# Side-chain substitutions in a minibinder against UXT

The starting design was a three-helix minibinder of 67 residues, modelled against a largely helical surface of protein UXT.

Target sequence: MSAPDNATARPNVDQKVLQYETFINEVLKRDLQKVVEQRDQVYEKISQYLQLKNTIQSLQEAGSQQLKTDVDLGCNFYVQAEVEDSSRMFVAVGYGFFVEMTHDEALRFIEKKTSQLTAFTEQLTKDSAKIKAHIRMVLEGLRELQGLGDLPESRRGDVF

Starting binder: QSAFALLELQRLGIAASPEFIQNYMYFRSLINQFKNAGDDKKKKAKLEKEIIEAFDELVKMIYEMNQ

Predicted complex (target, then binder):
């Protein structure tokens, strides 16, 4: 919160309104942006897992363990690589560890991971709705504070 | 209106704490007392101070909830 104002008799409400507007703009809206950005990053990760799932399923349906692909060396240079046996995969599971998995094990890992990430997006959606509701509540409180003037004198031309 | 924000939280399954709801209702009651005070300048001045203090408490609670 901003420093207290001890200078003028009129502006006590006006100083509080400024403080609350600053709180909305510098704290609540910033926090909302962070949550939305985090959720977008999680959605992107889910999309990447779904693409990987499709690739693994295609390998299974083809019945071939052999895989040919182009490897990017940088600077738009590529080499063709051949994987003689793709039936086992090494999956980074965090903390610098890799786990060897079959296609079926990898698919189960992907399903579990996407389920966890989807639940996380649902929590982030709830978090964003909470922040939006708080912004609305503070804005309505500001309207009530600004409306405390006497009728018919409560029309403040300086609000706009 | 502020009641709409509480309903929105509840509809989305995001419960406000009982303490926050109680403080919000207190804030609303002070606003209503101010509006019903008529021309009593002393009562209105006292209520205005109490309203600002109550709203400050609500804002503090919101800040802590978003930590």
């Amino acid at each position: 919160m901003s420093a207290p104002d001890n200078a003028t008799a009129r502006p006590n409400v006006d100083q509080k309104v400024l403080q609350y507007e600053t709180f909305i703009n510098e704290v609540l809206k910033r926090d909302l942006q962070k949550v939305v950005e985090q959720r977008d990053q999680v959605y992107e990760k889910i999309s990447q897992y779904l693409q990987l799932k499709n690739t693994i399923q295609s390998l299974q349906e083809a019945g071939s363990q052999q895989l040919k692909t182009d490897v990017d060396l940088g600077c738009n240079f590529y080499v063709q690589a051949e994987v003689e046996d793709s039936s086992r995969m090494f999956v980074a599971v965090g903390y610098g560890f890799f786990v060897e998995m079959t296609h079926d094990e990898a698919l189960r890992f992907i399903e579990k991971k996407t389920s966890q990430l989807t639940a996380f997006t649902e929590q982030l959606t709830k978090d964003s709705a909470k922040i939006k509701a708080h912004i609305r509540m503070v804005l309505e409180g500001l309207r009530e504070l600004q409306g405390l003037g006497d009728l018919p004198e409560s029309r403040r031309g300086d609000v706009f | 209106q502020s009641a709409f924000a509480l309903l929105e939280l509840q509809r989305l399954g995001i419960a406000a704490s009982p303490e926050f709801i109680q403080n919000y209702m207190y804030f609303r009651s002070l606003i209503n007392q101010f509006k019903n005070a008529g021309d009593d300048k002393k009562k209105k001045a006292k209520l205005e101070k109490e309203i600002i203090e109550a709203f400050d408490e609500l804002v503090k609670m919101i800040y802590e909830m978003n930590q």

The binder's helix 3 ran across the target from V13 and K16, past Y20 and F23, to H134. Helix 2 lay along target M137 to L148, and helix 1 and the following loop met target A129 to M137. All structures and outcomes here were computed, with rankings based on predicted interfaces and no affinity measured.

Each mutant was built on and compared with the baseline, the best design up to that point. Substitutions always refer to the binder.

## 1. F55→E

F55→E, in helix 3, ranked far lower than the baseline. The phenylalanine had rested against target Y20, V138, G141 and L145, whereas the mutant could not be placed reliably on the target. Burying a carboxylate in this mostly nonpolar pocket was probably too costly.

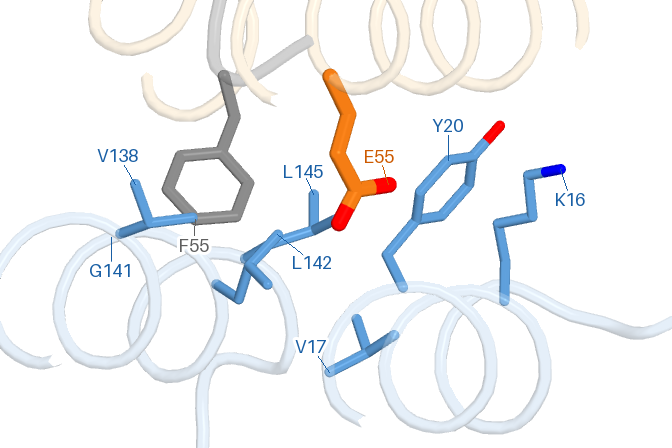
F55→E near target Y20, V138, G141 and L145, with the old side chain gray, the new one orange and target residues blue. Here and below, any dashes link polar atoms that lie close in one sampled model; the description keeps to bonds found in a majority of the models.

## 2. Y24→R and D56→N

With Y24→R in helix 2 and D56→N in helix 3, the modelled interaction got weaker. Arginine gave up the tyrosine's packing against target M137. Asparagine formed a backbone hydrogen bond with target Y20 but, being neutral, lost the salt bridge to target K16. The two effects could not be separated.

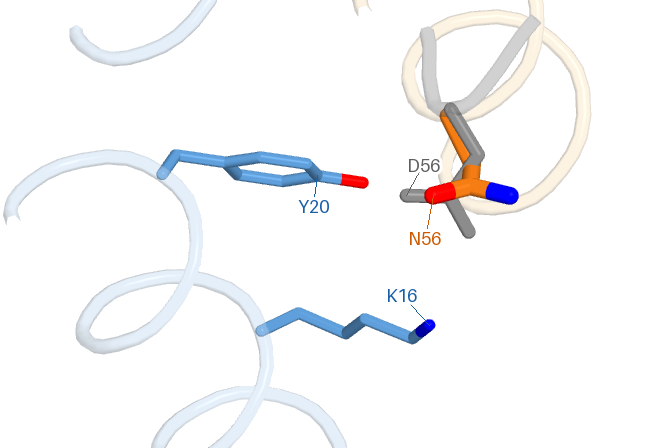
D56→N beside target K16 and Y20.

## 3. V59→L and N66→Q

The helix 3 pair V59→L and N66→Q left the ranking essentially unchanged. Leucine kept the valine's contacts with target Y20 and F23 and added V138. Glutamine still hydrogen-bonded to target H134 and also reached D31. The longer side chains made more contacts without any predicted benefit.

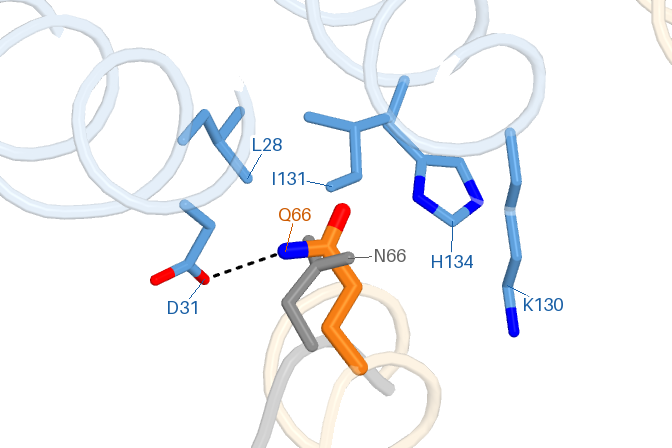
N66→Q near target D31 and H134.

## 4. K44→M

K44→M, in helix 3, performed like the baseline in silico. The lysine had no persistent partner and methionine only grazed target L151, suggesting a peripheral position. Binder E8 lost its salt bridge to target R136 at no apparent cost.

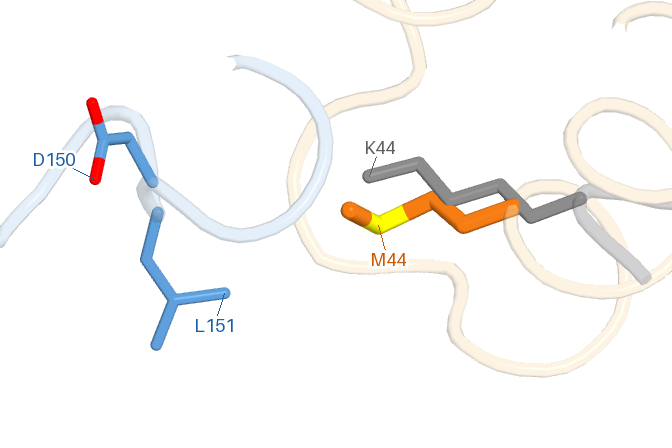
K44→M near target D150 and L151.

## 5. F4→H

F4→H, in helix 1, was expected neither to help nor to hurt. Neither ring engaged the target consistently. Binder E8, L9 and L12 lost their contacts while I14 gained one with target M137, so helix 1's original contacts seemed replaceable.

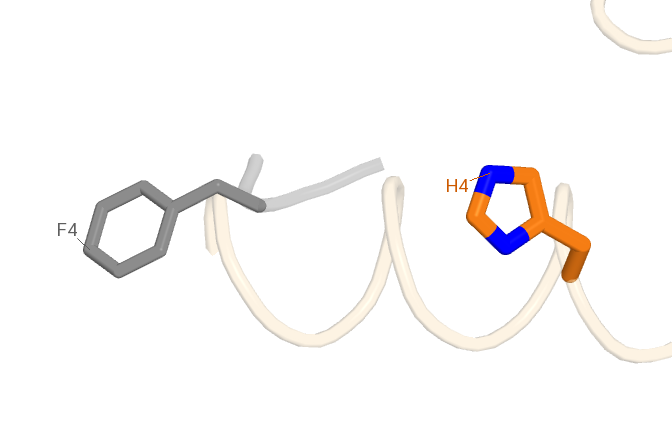
F4→H, with the old binder overlaid on the new pose and no target residue near enough to draw.

## 6. I52→N and F55→L

Combining I52→N and F55→L in helix 3 made the modelled interaction much weaker. Asparagine stayed against target K16 but exchanged V13 for L145. Leucine kept target Y20 and G141 and gained L142, but lost V138 and L145. Contacts also disappeared toward both ends of the helix. Reducing the nonpolar surface on adjacent turns may have loosened its fit.

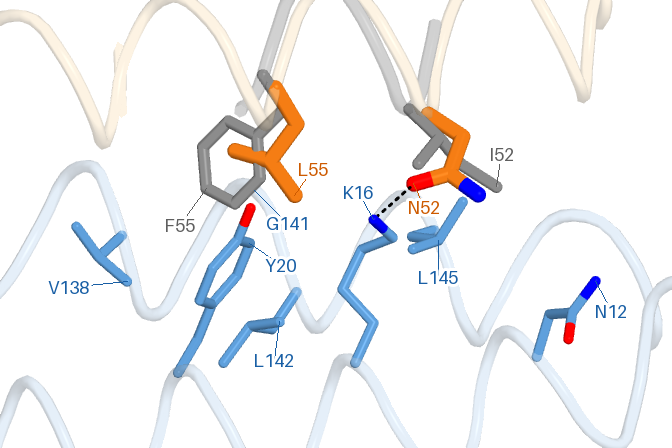
I52→N and F55→L among target K16, Y20, V138, G141, L142 and L145.

## 7. L6→K and L12→K

The helix 1 mutant carrying L6→K and L12→K outperformed the baseline in silico and replaced it. L6 had only brushed target M137, and K6 had no regular partner. Position 12 traded packing against target A129 for a salt bridge to target E140. This charge pairing was a plausible source of the gain, although neither lysine was tested alone and other contacts also rearranged.

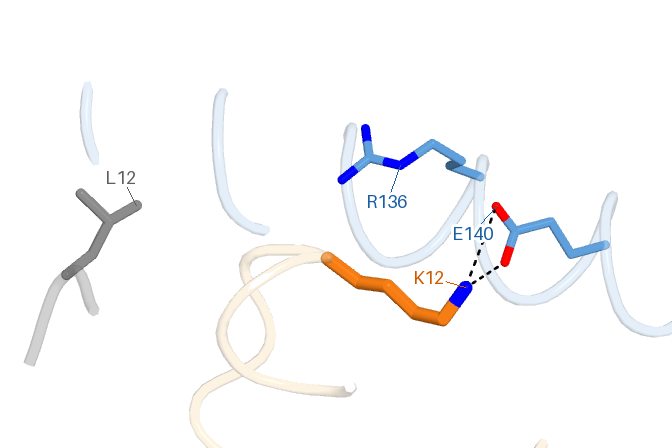
L12→K near target R136 and E140, with the old binder overlaid on the new pose.

## 8. F55→I

F55→I was expected to hurt binding. Isoleucine touched target Y20 and L142 but lost the ring's contacts with V138, G141 and L145. The binder shifted, breaking the salt bridges from its K12 and E48 to target E140 and R10. A side chain branched close to the backbone may have suited the pocket poorly, despite being hydrophobic.

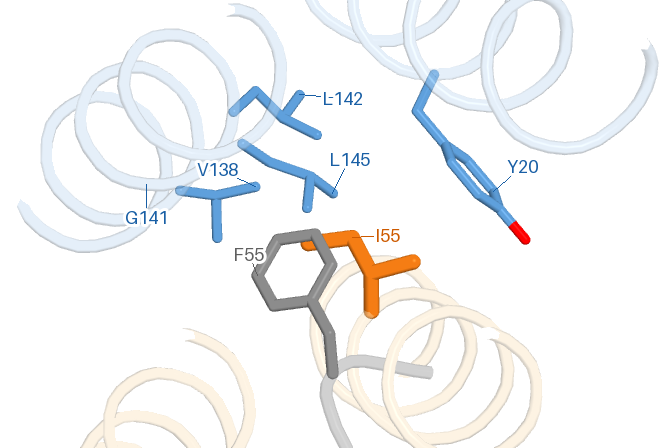
F55→I among target Y20, V138, G141, L142 and L145.

## 9. Y63→S

Y63→S, late in helix 3, ranked level with the baseline. Serine still touched target F23 but no longer reached V27, so the large ring appeared dispensable in this background.

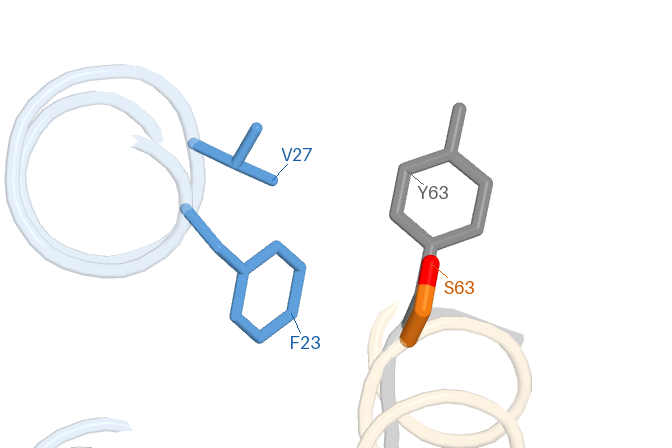
Y63→S beside target F23 and V27.

## 10. V59→N

V59→N strengthened the modelled interaction, and this mutant became the baseline. Asparagine kept the valine's contact with target Y20, gave up F23 and hydrogen-bonded to target H134, whose bond to binder N66 disappeared. Binder I52, F55 and I62 gained packing against target N12, L142 and M137, respectively. A short amide could plausibly satisfy the histidine while letting helix 3 settle more closely.

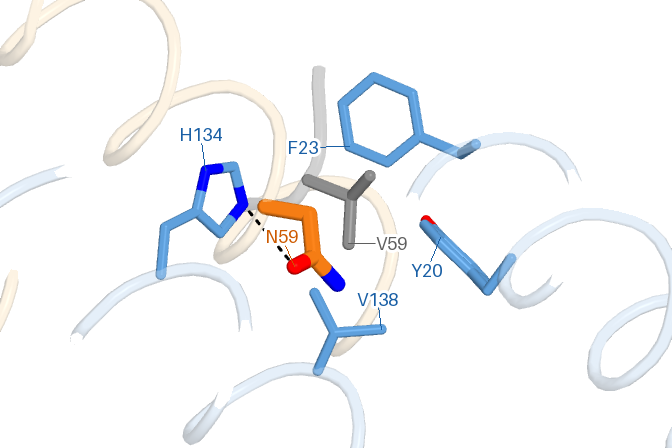
V59→N among target Y20, F23, H134 and V138.

## 11. N59→M

N59→M underperformed by a wide margin in silico. Methionine lay against target Y20 and V138 but could not keep the hydrogen bond to H134, which returned to binder N66. Binder Y63 also lost target L28 and H134. As with leucine earlier, reaching V138 brought no evident reward.

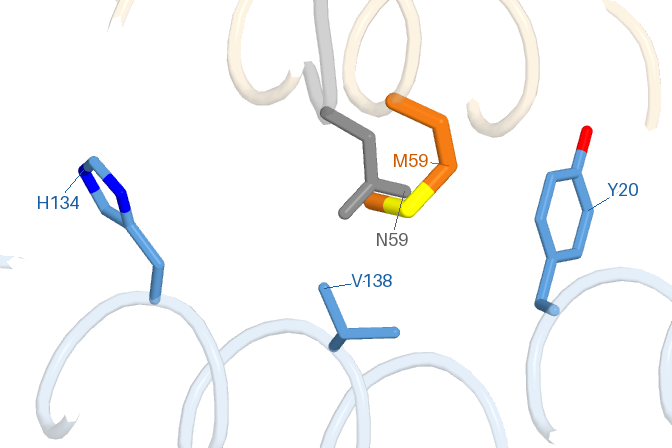
N59→M near target Y20, H134 and V138.

## 12. N66→Y

A much lower ranking followed N66→Y, at the end of helix 3. The asparagine had touched target K130 and hydrogen-bonded to its backbone. Tyrosine kept these interactions and added target I131 and H134, but binder I52 lost target N12 and V13, and binder F55 lost target L142. The bulky ring may have levered the rest of the helix out of position.

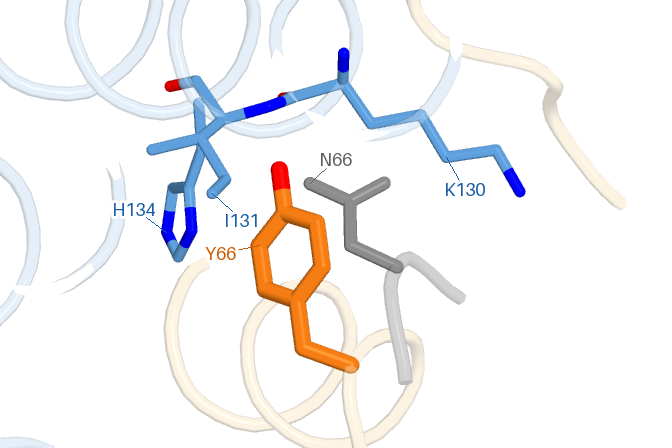
N66→Y beside target K130, I131 and H134.

## 13. I52→A and D56→E

Together, I52→A and D56→E were expected to hurt binding severely. Alanine kept target K16 but lost the isoleucine's contacts with N12 and V13. Glutamate preserved the salt bridge to target K16 and touched Y20 without hydrogen-bonding to it. Position 52 had again lost nonpolar bulk in a poorly ranked mutant, though again with a second substitution present.

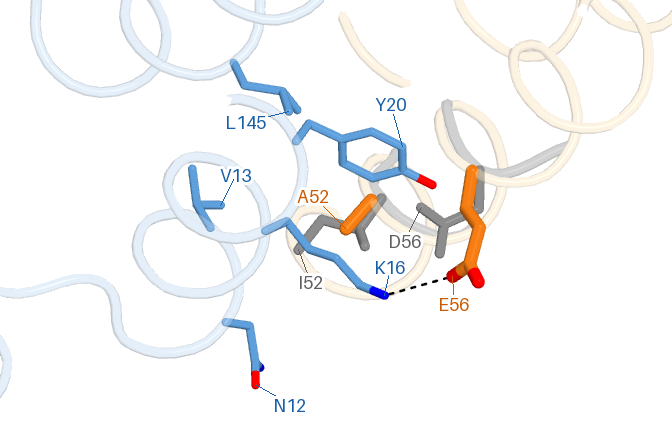
I52→A and D56→E near target N12, V13, K16 and Y20.

## 14. F55→L and M65→S

F55→L with M65→S made little difference in silico. Position 65, in helix 3, had no lasting target contact before or after. Leucine retained only target Y20 and G141, while binder I52 took up the contact with target L145. That compensation might explain why leucine was tolerated here but not alongside I52→N, although the baselines also differed.

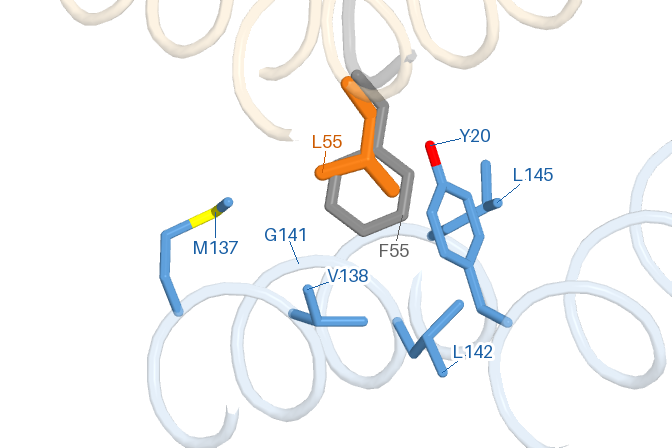
F55→L among target Y20, V138, G141, L142 and L145.

## 15. N59→A

The modelled interaction became far weaker with N59→A. Alanine still touched target Y20 but could not hydrogen-bond to H134. The binder moved, and its Y63 lost target L28 and H134. Since smaller and larger nonpolar residues both fell well short of asparagine, the amide probably mattered more than size alone.

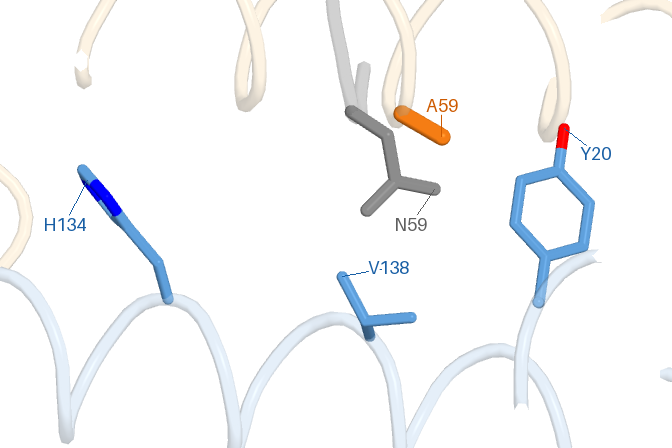
N59→A near target Y20, H134 and V138.

## 16. G13→V and D56→W

G13→V, in the loop after helix 1, combined with D56→W to rank far below the baseline. Valine lost the glycine's faint contact with target A133. Tryptophan spread across target Q19, Y20 and F23, abandoning the salt bridge to K16. The pose changed, and binder K12 lost its bonds to target R136 and E140. Either a stiffer loop or the large indole could have displaced the binder.

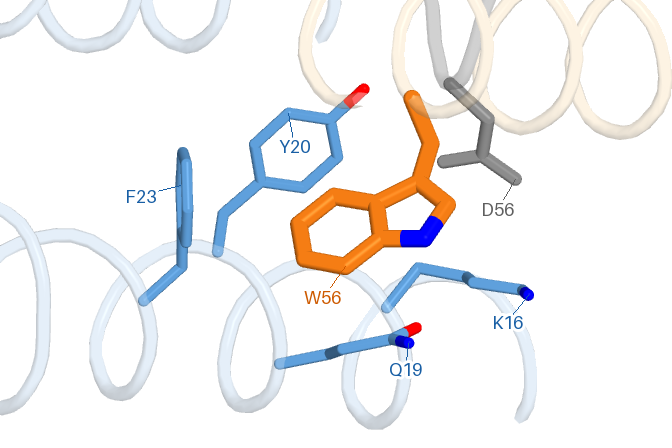
D56→W among target K16, Q19, Y20 and F23.

## 17. K35→H and I62→K

K35→H in helix 2 and I62→K in helix 3 had no clear effect on the ranking. Position 35 remained marginal, skimming target G147 and L148 instead of E144 and G147. K62 kept the isoleucine's contacts with target H134 and M137, presumably through the nonpolar stem of the lysine.

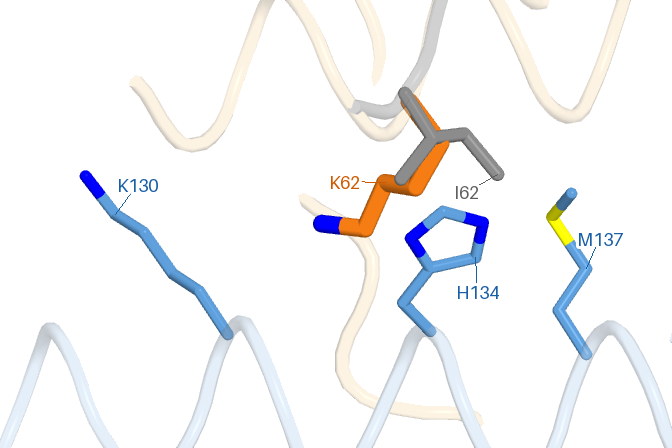
I62→K near target K130, H134 and M137.

## 18. R28→N

R28→N, in helix 2, left the modelled interaction about as strong as before. The arginine's salt bridge to target E144 vanished, and asparagine found no stable partner. This ion pair may have contributed little because water competes well for exposed charges.

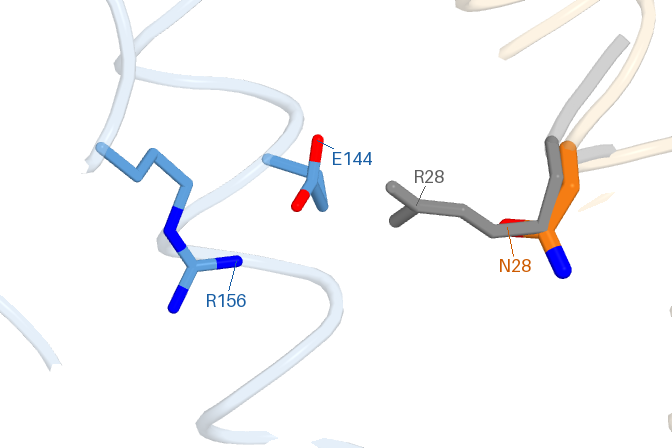
R28→N near target E144 and R156.

## 19. D56→V

D56→V ranked alongside the baseline. Valine rested against target Y20, giving up both the hydrogen bond to that residue and the salt bridge to target K16. Losing the charge was therefore tolerable here, and it need not have caused the earlier declines in double mutants involving this position.

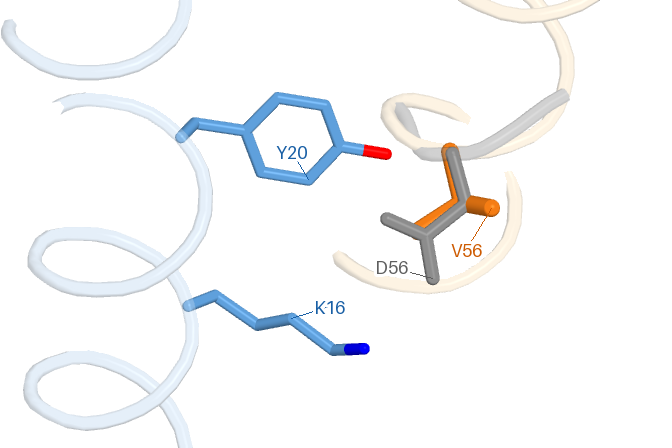
D56→V beside target K16 and Y20.

## The best design

The best design was the mutant from step 10, carrying L6→K, L12→K and V59→N. It ranked far higher than the start, and its interface was predicted with confidence.

Final binder: QSAFAKLELQRKGIAASPEFIQNYMYFRSLINQFKNAGDDKKKKAKLEKEIIEAFDELNKMIYEMNQ

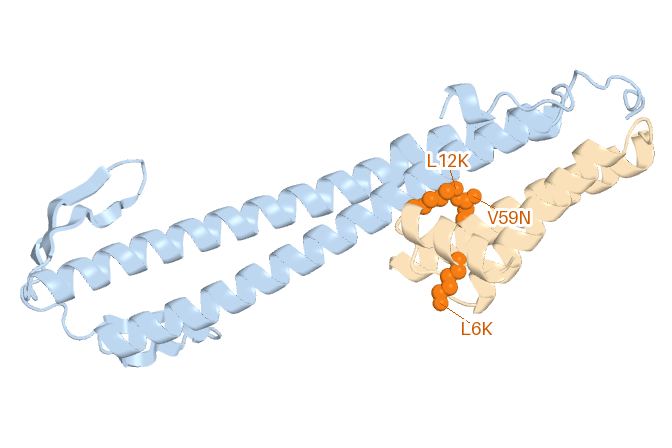
The final complex, with the target pale blue, the binder pale orange and side chains that differ from the start as orange spheres.

## What the predictions favored

The predictions favored a nonpolar core on helix 3. Binder F55 occupied the pocket formed by target Y20, V138, G141, L142 and L145, and leucine matched it only in a mutant that retained I52. That isoleucine covered target N12, V13 and K16 and appeared worth keeping, although it was never changed alone. Binder I14, F20, Y24 and L58 surrounded target M137, and I31, F34 and I51 met target L148, but most of these were untested.

Beside the core, the preference was for well-placed polar groups: asparagine at binder position 59 for target H134 and, less certainly, lysine at 12 for target E140. Binder positions 4, 28, 35, 44, 56, 62, 63 and 65 each tolerated at least one replacement.

The predictions argued against glutamate or isoleucine at binder position 55, a nonpolar replacement for N59, a bulky ring at 66 and, tentatively, a small or polar residue at 52. Extra local contacts did not guarantee a stronger modelled interaction, especially when packing was lost elsewhere along the helix.